Tuning a minibinder against a Leptospira monooxygenase

The target is an antibiotic biosynthesis monooxygenase from Leptospira.

Target sequence: MSSLVKISVFEQHFIERNCHTRQGMEYLFNKGKENEKEMNSMEIAIVKLKAGVSDEIFLKEAKSVQIFLQNSPGYVSRKLFKSENGYWVDMVEWSSQENAFKAFENFSKDSANHKFEELLDVSSMQMYHSSEFWKFE

Starting binder sequence: MSRMKVEGAKSYLRSQFIKFLRYLDYLPSPEEIEELYRDFLRENREKYARIGVDEEDLKEVLEENKREVERRAREVAR

Predicted complex (target, then binder):
């Protein structure tokens, strides 16, 4: 097992419930034929700030969050964009979705990161976890 | 409980289900989806509750994922 394929939590659950059925055995067989490295994942948050929050204040707290992110296992990179329609786009690349989720769990435990969260109009938020499908050079 | 945490967890679970569908060679039936989710919710309730995601949040993700499977089934039927 030198190359582990990270499977989704739903795949793991399905296997555990169906490992002795024909559907479960066919799934395991087909999964065993895949020997692909897990691709990088992009965590994308698209959000407005609460009324009255300046770009300067938001950037200050975003930089504070950066310290937490860059020390989290699997962190690759981050870019912060401000669109012309006033939305902010915070894009964080991780080596896997699992590492992104583990960082997310630890993020919520860190009270210092709460200041960042308090600046957001969360009702406007859209979040995505997207796996790299193809990389153009 | 922070809504950012709930949105993040929902986004993660949506993406995990999409991964599952890509590796599954067939579209699961509505009954298979319901069975999977009922058992998943029962066994994982405490794990997600520790980060602030309750059963209603998980059911919301379930409904979103069922809608995605229905959409794909309609595309295949064309």
């Amino acid at each position: 097992m030198s190359s582990l394929v990270k499977i989704s939590v739903f795949e793991q659950h399905f296997i555990e419930r169906n490992c002795h059925t024909r559907q479960g055995m066919e799934y395991l067989f087909n999964k065993g034929k895949e020997n692909e490295k897990e691709m990088n994942s992009m965590e994308i948050a698209i959000v407005k700030l609460k009324a009255g929050v300046s770009d300067e204040i938001f950037l200050k707290e975003a930089k504070s969050v950066q310290i937490f992110l860059q020390n989290s296992p699997g962190y690759v990179s981050r870019k912060l964009f401000k669109s012309e329609n006033g939305y902010w786009v915070d894009m964080v690349e991780w080596s896997s979705q699992e590492n992104a989720f583990k960082a997310f769990e630890n993020f919520s435990k860190d009270s210092a990161n709460h200041k960042f969260e308090e600046l957001l109009d969360v009702s406007s938020m859209q979040m995505y976890h997207s796996s790299e499908f193809w990389k153009f050079e | 409980m922070s809504r950012m945490k709930v949105e993040g967890a929902k986004s993660y679970l949506r993406s995990q289900f999409i991964k599952f569908l890509r590796y599954l060679d067939y579209l699961p039936s509505p009954e298979e989806i319901e069975e999977l989710y009922r058992d998943f919710l029962r066994e994982n309730r405490e794990k997600y509750a520790r980060i602030g995601v309750d059963e209603e949040d998980l059911k919301e993700v379930l409904e979103e994922n069922k809608r995605e499977v229905e959409r794909r089934a309609r595309e295949v039927a064309r």

Nobody has measured binding here: every structure and outcome is a computed prediction.

If the binder received F17Y and E32Q, would predicted binding suffer? Yes, it would. F17Y adds a hydroxyl to a ring in the first helix, and E32Q removes a charge from the second. Neither this variant nor the starting design settles into a reliable position on the target, so contacts cannot explain the drop. The starting design remains the current lead.

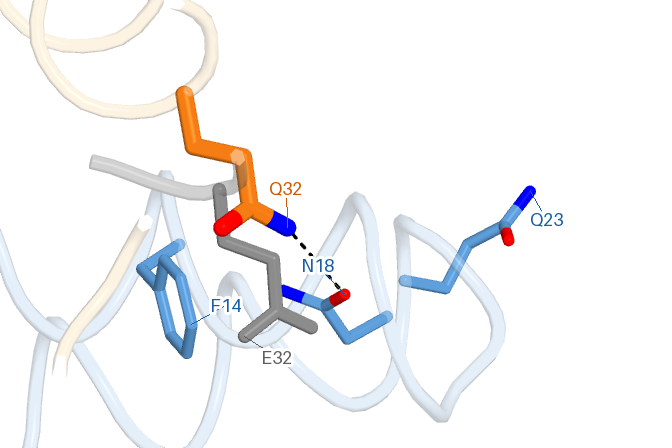
The binder's E32Q swap near target F14, N18 and Q23, with the old side chain gray, the new one orange and target residues blue. The close-ups each come from a single predicted structure, whose polar contacts are dashed; a bond that most other predictions lack is treated as absent in the text.

With K5R, A9S and I51V, is modelled binding tightened or loosened? Loosened, by the look of it. These are mild swaps: one positive side chain for another, an added hydroxyl in the first helix and a smaller hydrophobic group in the second. The binder's placement stays uncertain, and all three are dropped.

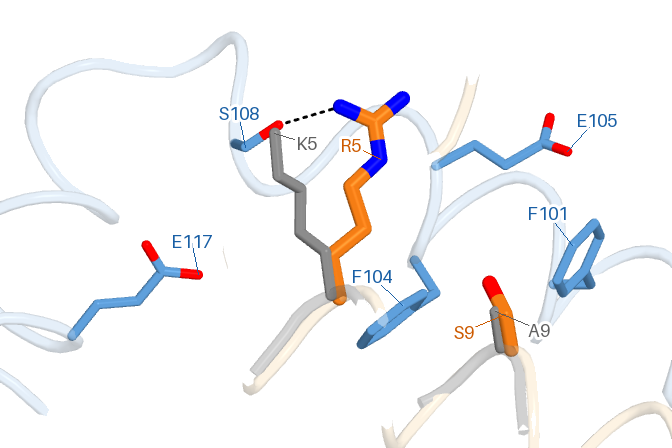
The binder's K5R and A9S swaps, with target F101, F104, E105, S108 and E117.

What do Q16R and Y26L do to the binder's predicted affinity? They lower it. The first helix gains a positive charge and loses an aromatic ring, but there is still no trustworthy interface in which to judge either swap. The current lead stands.

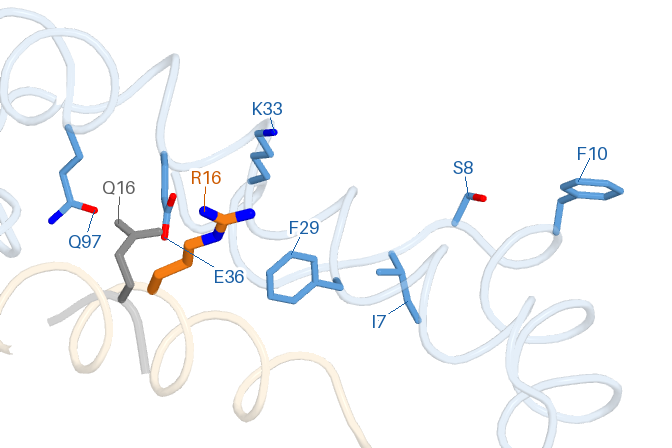
The binder's Q16R swap, with target residues including F29, K33, E36 and Q97.

If S11Q, F40L and E43Q were made in the binder, would computed binding suffer? Yes again. A small polar side chain lengthens in the first helix, while the second loses a ring and a charge. With no dependable docking before or after, the cause is unclear, and none is kept.

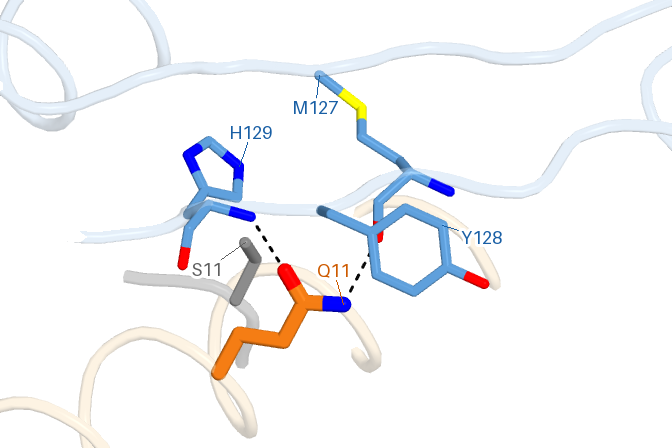
The binder's S11Q swap beside target M127, Y128 and H129.

With G8W, Y26F and R42E, is predicted binding tightened or loosened? Tightened, and the binder now takes up a well-defined position. Where glycine offered no side chain, W8 in the first helix lies against target E43, A100, F101, F104, M127 and H129, and hydrogen bonds to that E43. Binder F26 meets target I15 and L28, while binder E42 makes no lasting contact.

Tryptophan suits such a site because its broad ring covers hydrophobic surface while its NH can donate a hydrogen bond to a carboxylate. It is the likeliest source of the gain, though the swaps are not tested separately. All three enter the current lead.

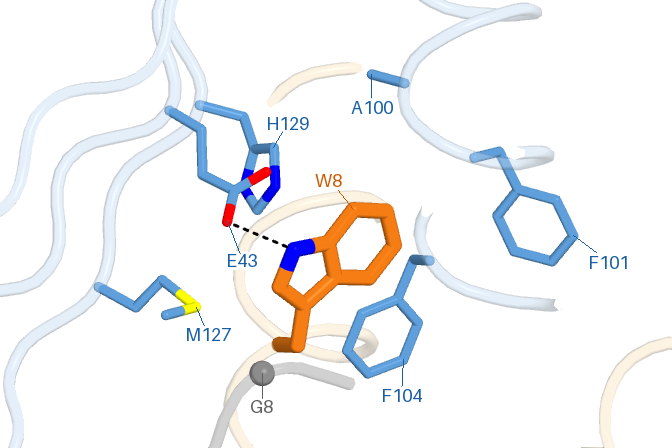
The binder's G8W swap among target E43, A100, F101, F104, M127 and H129.

What do W8Y, S11G and E35R do to modelled affinity? They lower it sharply, and the defined position is lost. Tyrosine is aromatic, but smaller than the tryptophan, with its hydrogen bond donor placed differently. Glycine removes the binder serine that rested on target M127 and hydrogen bonded to H129. Binder E35 only grazed target H20, so the other two swaps are the stronger suspects. All are discarded.

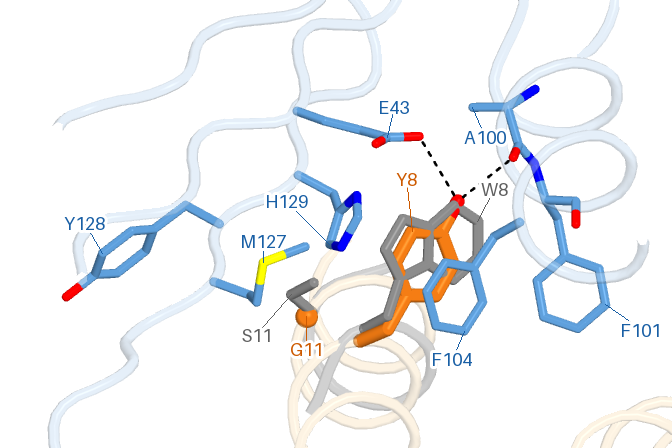
The binder's W8Y and S11G swaps, with target residues including E43, F101, F104, M127 and H129.

If W8M and E32I were made, would predicted binding suffer? Yes, severely, and the binder's placement becomes uncertain again. Binder E32 merely brushed target T21, whereas W8 filled the site around target F101 and F104. Methionine is hydrophobic, but it has neither a flat ring nor a donor for target E43, which plausibly accounts for much of the loss. The current lead keeps both original residues.

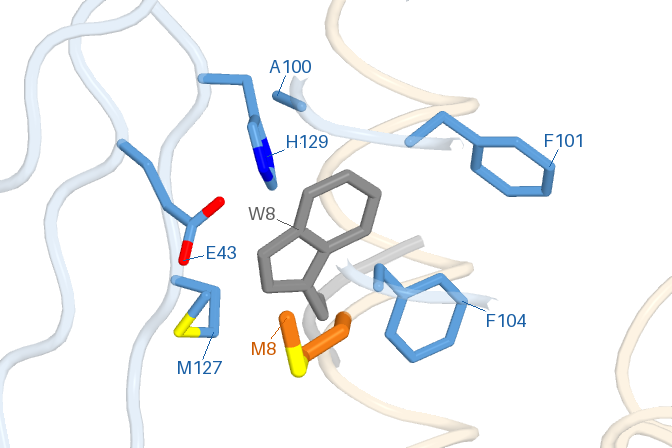
The binder's W8M swap among target E43, A100, F101, F104, M127 and H129.

With S29G, N44Q and I51L, is computed binding tightened or loosened? Tightened, it appears. Binder position 29, in a loop, and position 44, in the second helix, have no persistent target contact either way. L51 lies against target F101, F104 and E105, just as the isoleucine did. The binder shifts on the target, and leucine may fit those rings or its own helix better, but the contacts do not single out a cause. All three are carried forward.

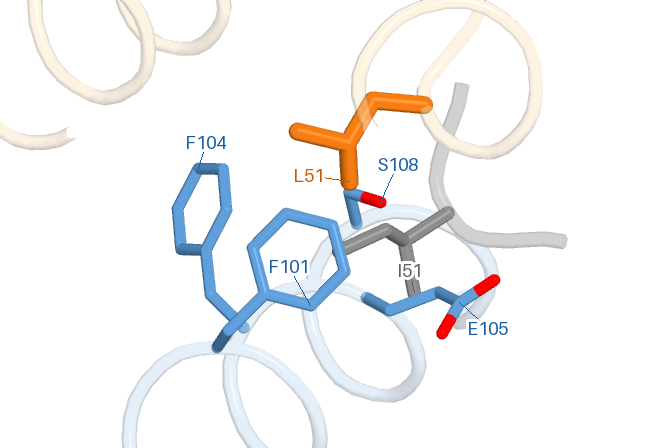
The binder's I51L swap beside target F101, F104, E105 and S108.

What do Y23R, L36G and F40Y do to expected affinity? They lower it greatly, despite new contacts. Binder Y23 only skimmed target E11 and K31, and R23 forms a salt bridge with E11. Binder positions 36 and 40 previously had no stable contact; now G36 grazes target F10 and H13, and Y40 rests on V9 and F10.

The binder also moves, its Y48 reaching target F101 and its R50 leaving target E105. Glycine in the middle of the second helix may destabilize the fold, though that is only an inference. The current lead is unchanged.

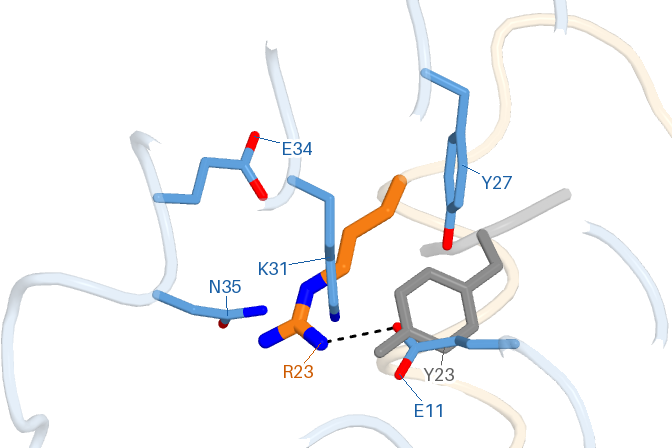
The binder's Y23R swap, with the old binder laid onto the new pose, near target E11, Y27, K31, E34 and N35.

If R3Y, E35Q and D39Y were made, would modelled binding suffer? Yes, heavily. Binder R3 lay against target V122, which the tyrosine hardly reaches. In the second helix, two positions without firm contacts acquire them: Q35 meets target H20, and Y39 meets target R22, M25, E26 and F29. The binder shifts, and its K5 loses target S108. The new contacts may come at the expense of the first helix's seating, a reminder that touching more residues need not help. These swaps are dropped.

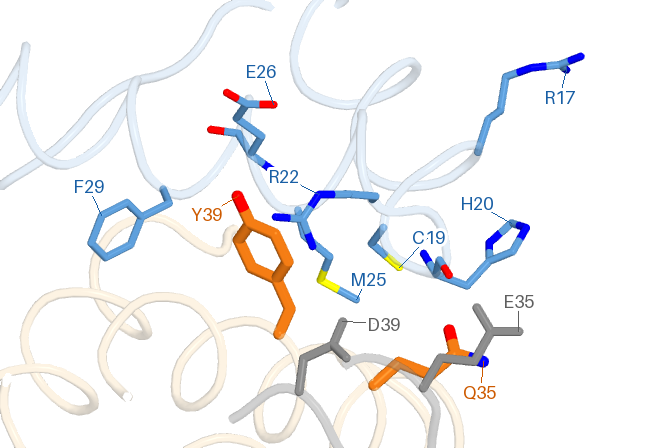
The binder's D39Y and E35Q swaps, with target residues including H20, R22, M25, E26 and F29.

With S11D and E43R in the binder, is predicted binding tightened or loosened? Loosened a great deal, with no reliable docking left. Binder E43 had no regular target contact, but S11 sat against target M127 and Y128 and hydrogen bonded to H129. Aspartate brings a charge that may be costly to bury against this strand. Together with the S11G variant, this hints that the site favors a small, neutral hydrogen bonding group, though neither swap comes alone. The current lead stays.

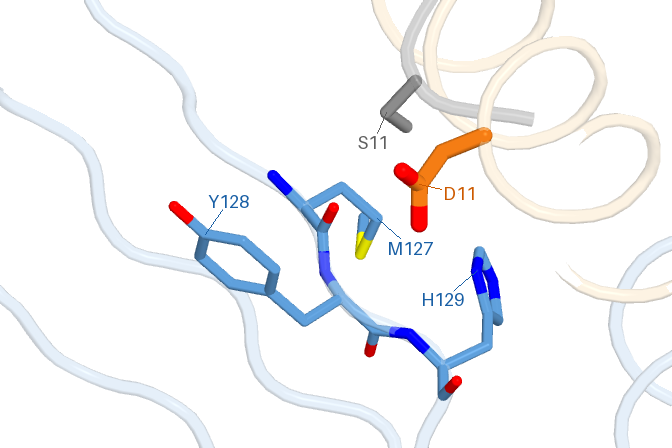
The binder's S11D swap beside target M127, Y128 and H129.

What do I18A and K66E do to computed affinity? They raise it. Neither binder position, in the first and third helices respectively, holds a contact with the target before or after. Yet the binder resettles: its Y23 reaches target K33, its F26 reaches V5 and its L27 reaches F29, while its R50 leaves target E105. The effect is presumably indirect, perhaps through helix packing or overall charge. Both swaps join the current lead.

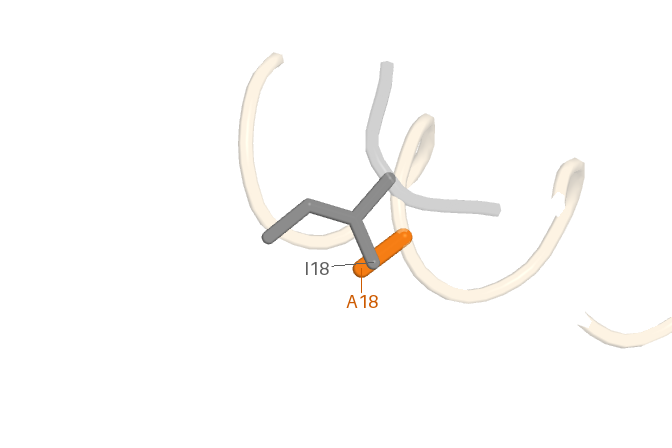
The binder's I18A swap, with no target residue close enough to be drawn.

If K19M, L24M, L27I and E32K were made, would predicted binding suffer? No, it would hold about steady. Binder M19 keeps the lysine's contact with target E36 and adds Q97. M24 loses the leucine's contact with target F29, while I27, in the loop, keeps F29 but loses M25. Binder position 32 trades target M25 for E26, and binder E35 loses its salt bridge to target R22. Gains and losses may cancel, and the swaps are not adopted.

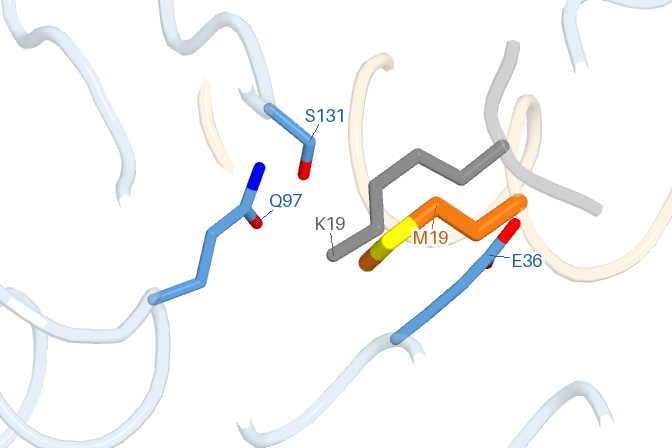
The binder's K19M swap, with target E36, Q97 and S131.

With D57E, E70R and A73M, is modelled binding tightened or loosened? Seemingly neither. All three sit in the binder's third helix and make no sustained target contact in either form, which fits the flat result. Binder F26 slips away from target V5 at no evident cost. The current lead is retained.

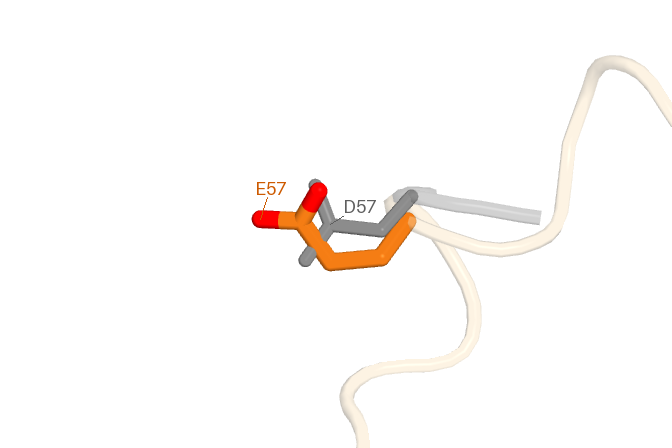
The binder's D57E swap, with no target residue near enough to be drawn.

What do W8M, K47L and A77E do to predicted affinity? They lower it. This time M8 stays against target F101, F104, M127 and H129, but it loses A100 and E43, including the hydrogen bond. Binder L47 still touches target F101, yet cannot make the lysine's salt bridge to E98. Binder position 77 stays out of contact.

The binder shifts, gaining some contacts near its N-terminus while its Y23 leaves target F29 and G32. Hydrophobic contact alone seems a poor substitute for side chains that both pack and make a polar bond, although the blame cannot be divided. None of these swaps is kept.

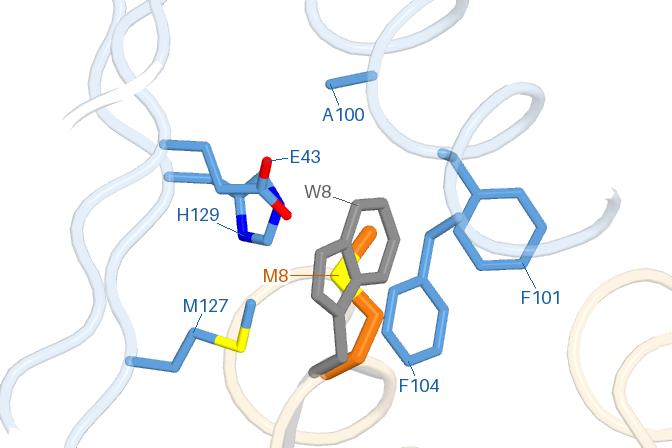
The binder's W8M swap, with target E43, A100, F101, F104, M127 and H129.

If A9S, L36R, D57E and A73M were made, would computed binding suffer? No, it would improve. Binder R36 preserves the leucine's contact with target F29 and adds a hydrogen bond to N30, as suits a long side chain with a polar tip. The other three positions have no steady contacts. Elsewhere, binder Y12 gains a hydrogen bond to the backbone of target Q97 and binder F26 reaches target F29, while the binder's L27 loses target M25 and its E35 loses the salt bridge to target R22.

D57E and A73M were part of an earlier neutral trial, so L36R is the most appealing explanation, but it is never isolated. All four are kept.

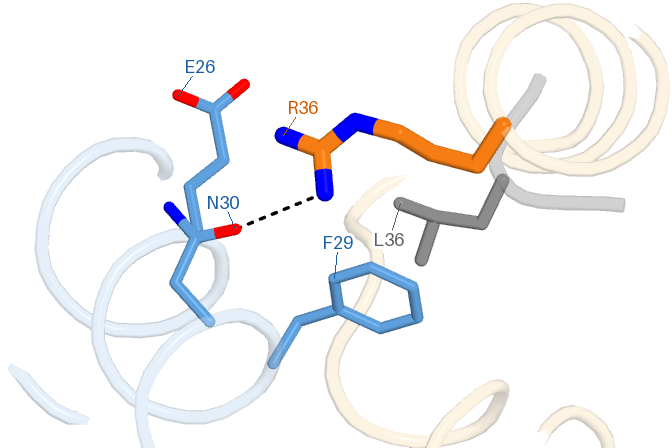
The binder's L36R swap beside target E26, F29 and N30.

This design is the best overall, predicted to bind far better than the start and with a confidently modelled interface. It carries G8W, A9S, I18A, Y26F, S29G, L36R, R42E, N44Q, I51L, D57E, K66E and A73M.

Final binder sequence: MSRMKVEWSKSYLRSQFAKFLRYLDFLPGPEEIEERYRDFLEEQREKYARLGVDEEELKEVLEENEREVERRMREVAR

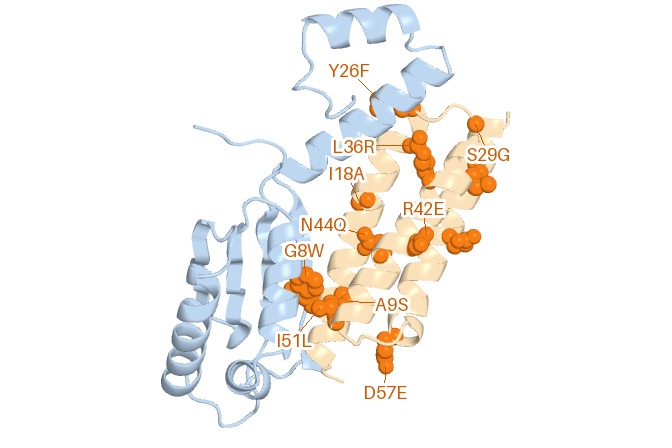
The whole final complex, with the target pale blue, the binder pale orange and side chains that differ from the start as orange spheres.

What does this target want from a binder? The predictions favor, above all, tryptophan at binder position 8, covering target A100, F101, F104, M127 and H129 while hydrogen bonding to target E43. Binder Y12 and L51 add aromatic and aliphatic packing on target F101. Neutral hydrogen bonding side chains line the same helix as W8, with binder S11 and S15 engaging target H129, and binder S15 and Q16 engaging target Q97.

A second patch centers on target F29, which the modelled binder surrounds with the hydrophobic F20, Y23, F26 and L27, and with R36, which also bonds to target N30. Complementary charges complete the interface: binder K47 with target E98, binder R50 with target E105, binder R22 with target E36, and binder E32 with target R22.

Although every trial combines swaps, the predictions argue against smaller replacements for the binder's W8, glycine or aspartate at its position 11, glycine at 36, and giving up the charge at 47. They also caution against valuing a new contact without checking what the rest of the interface loses.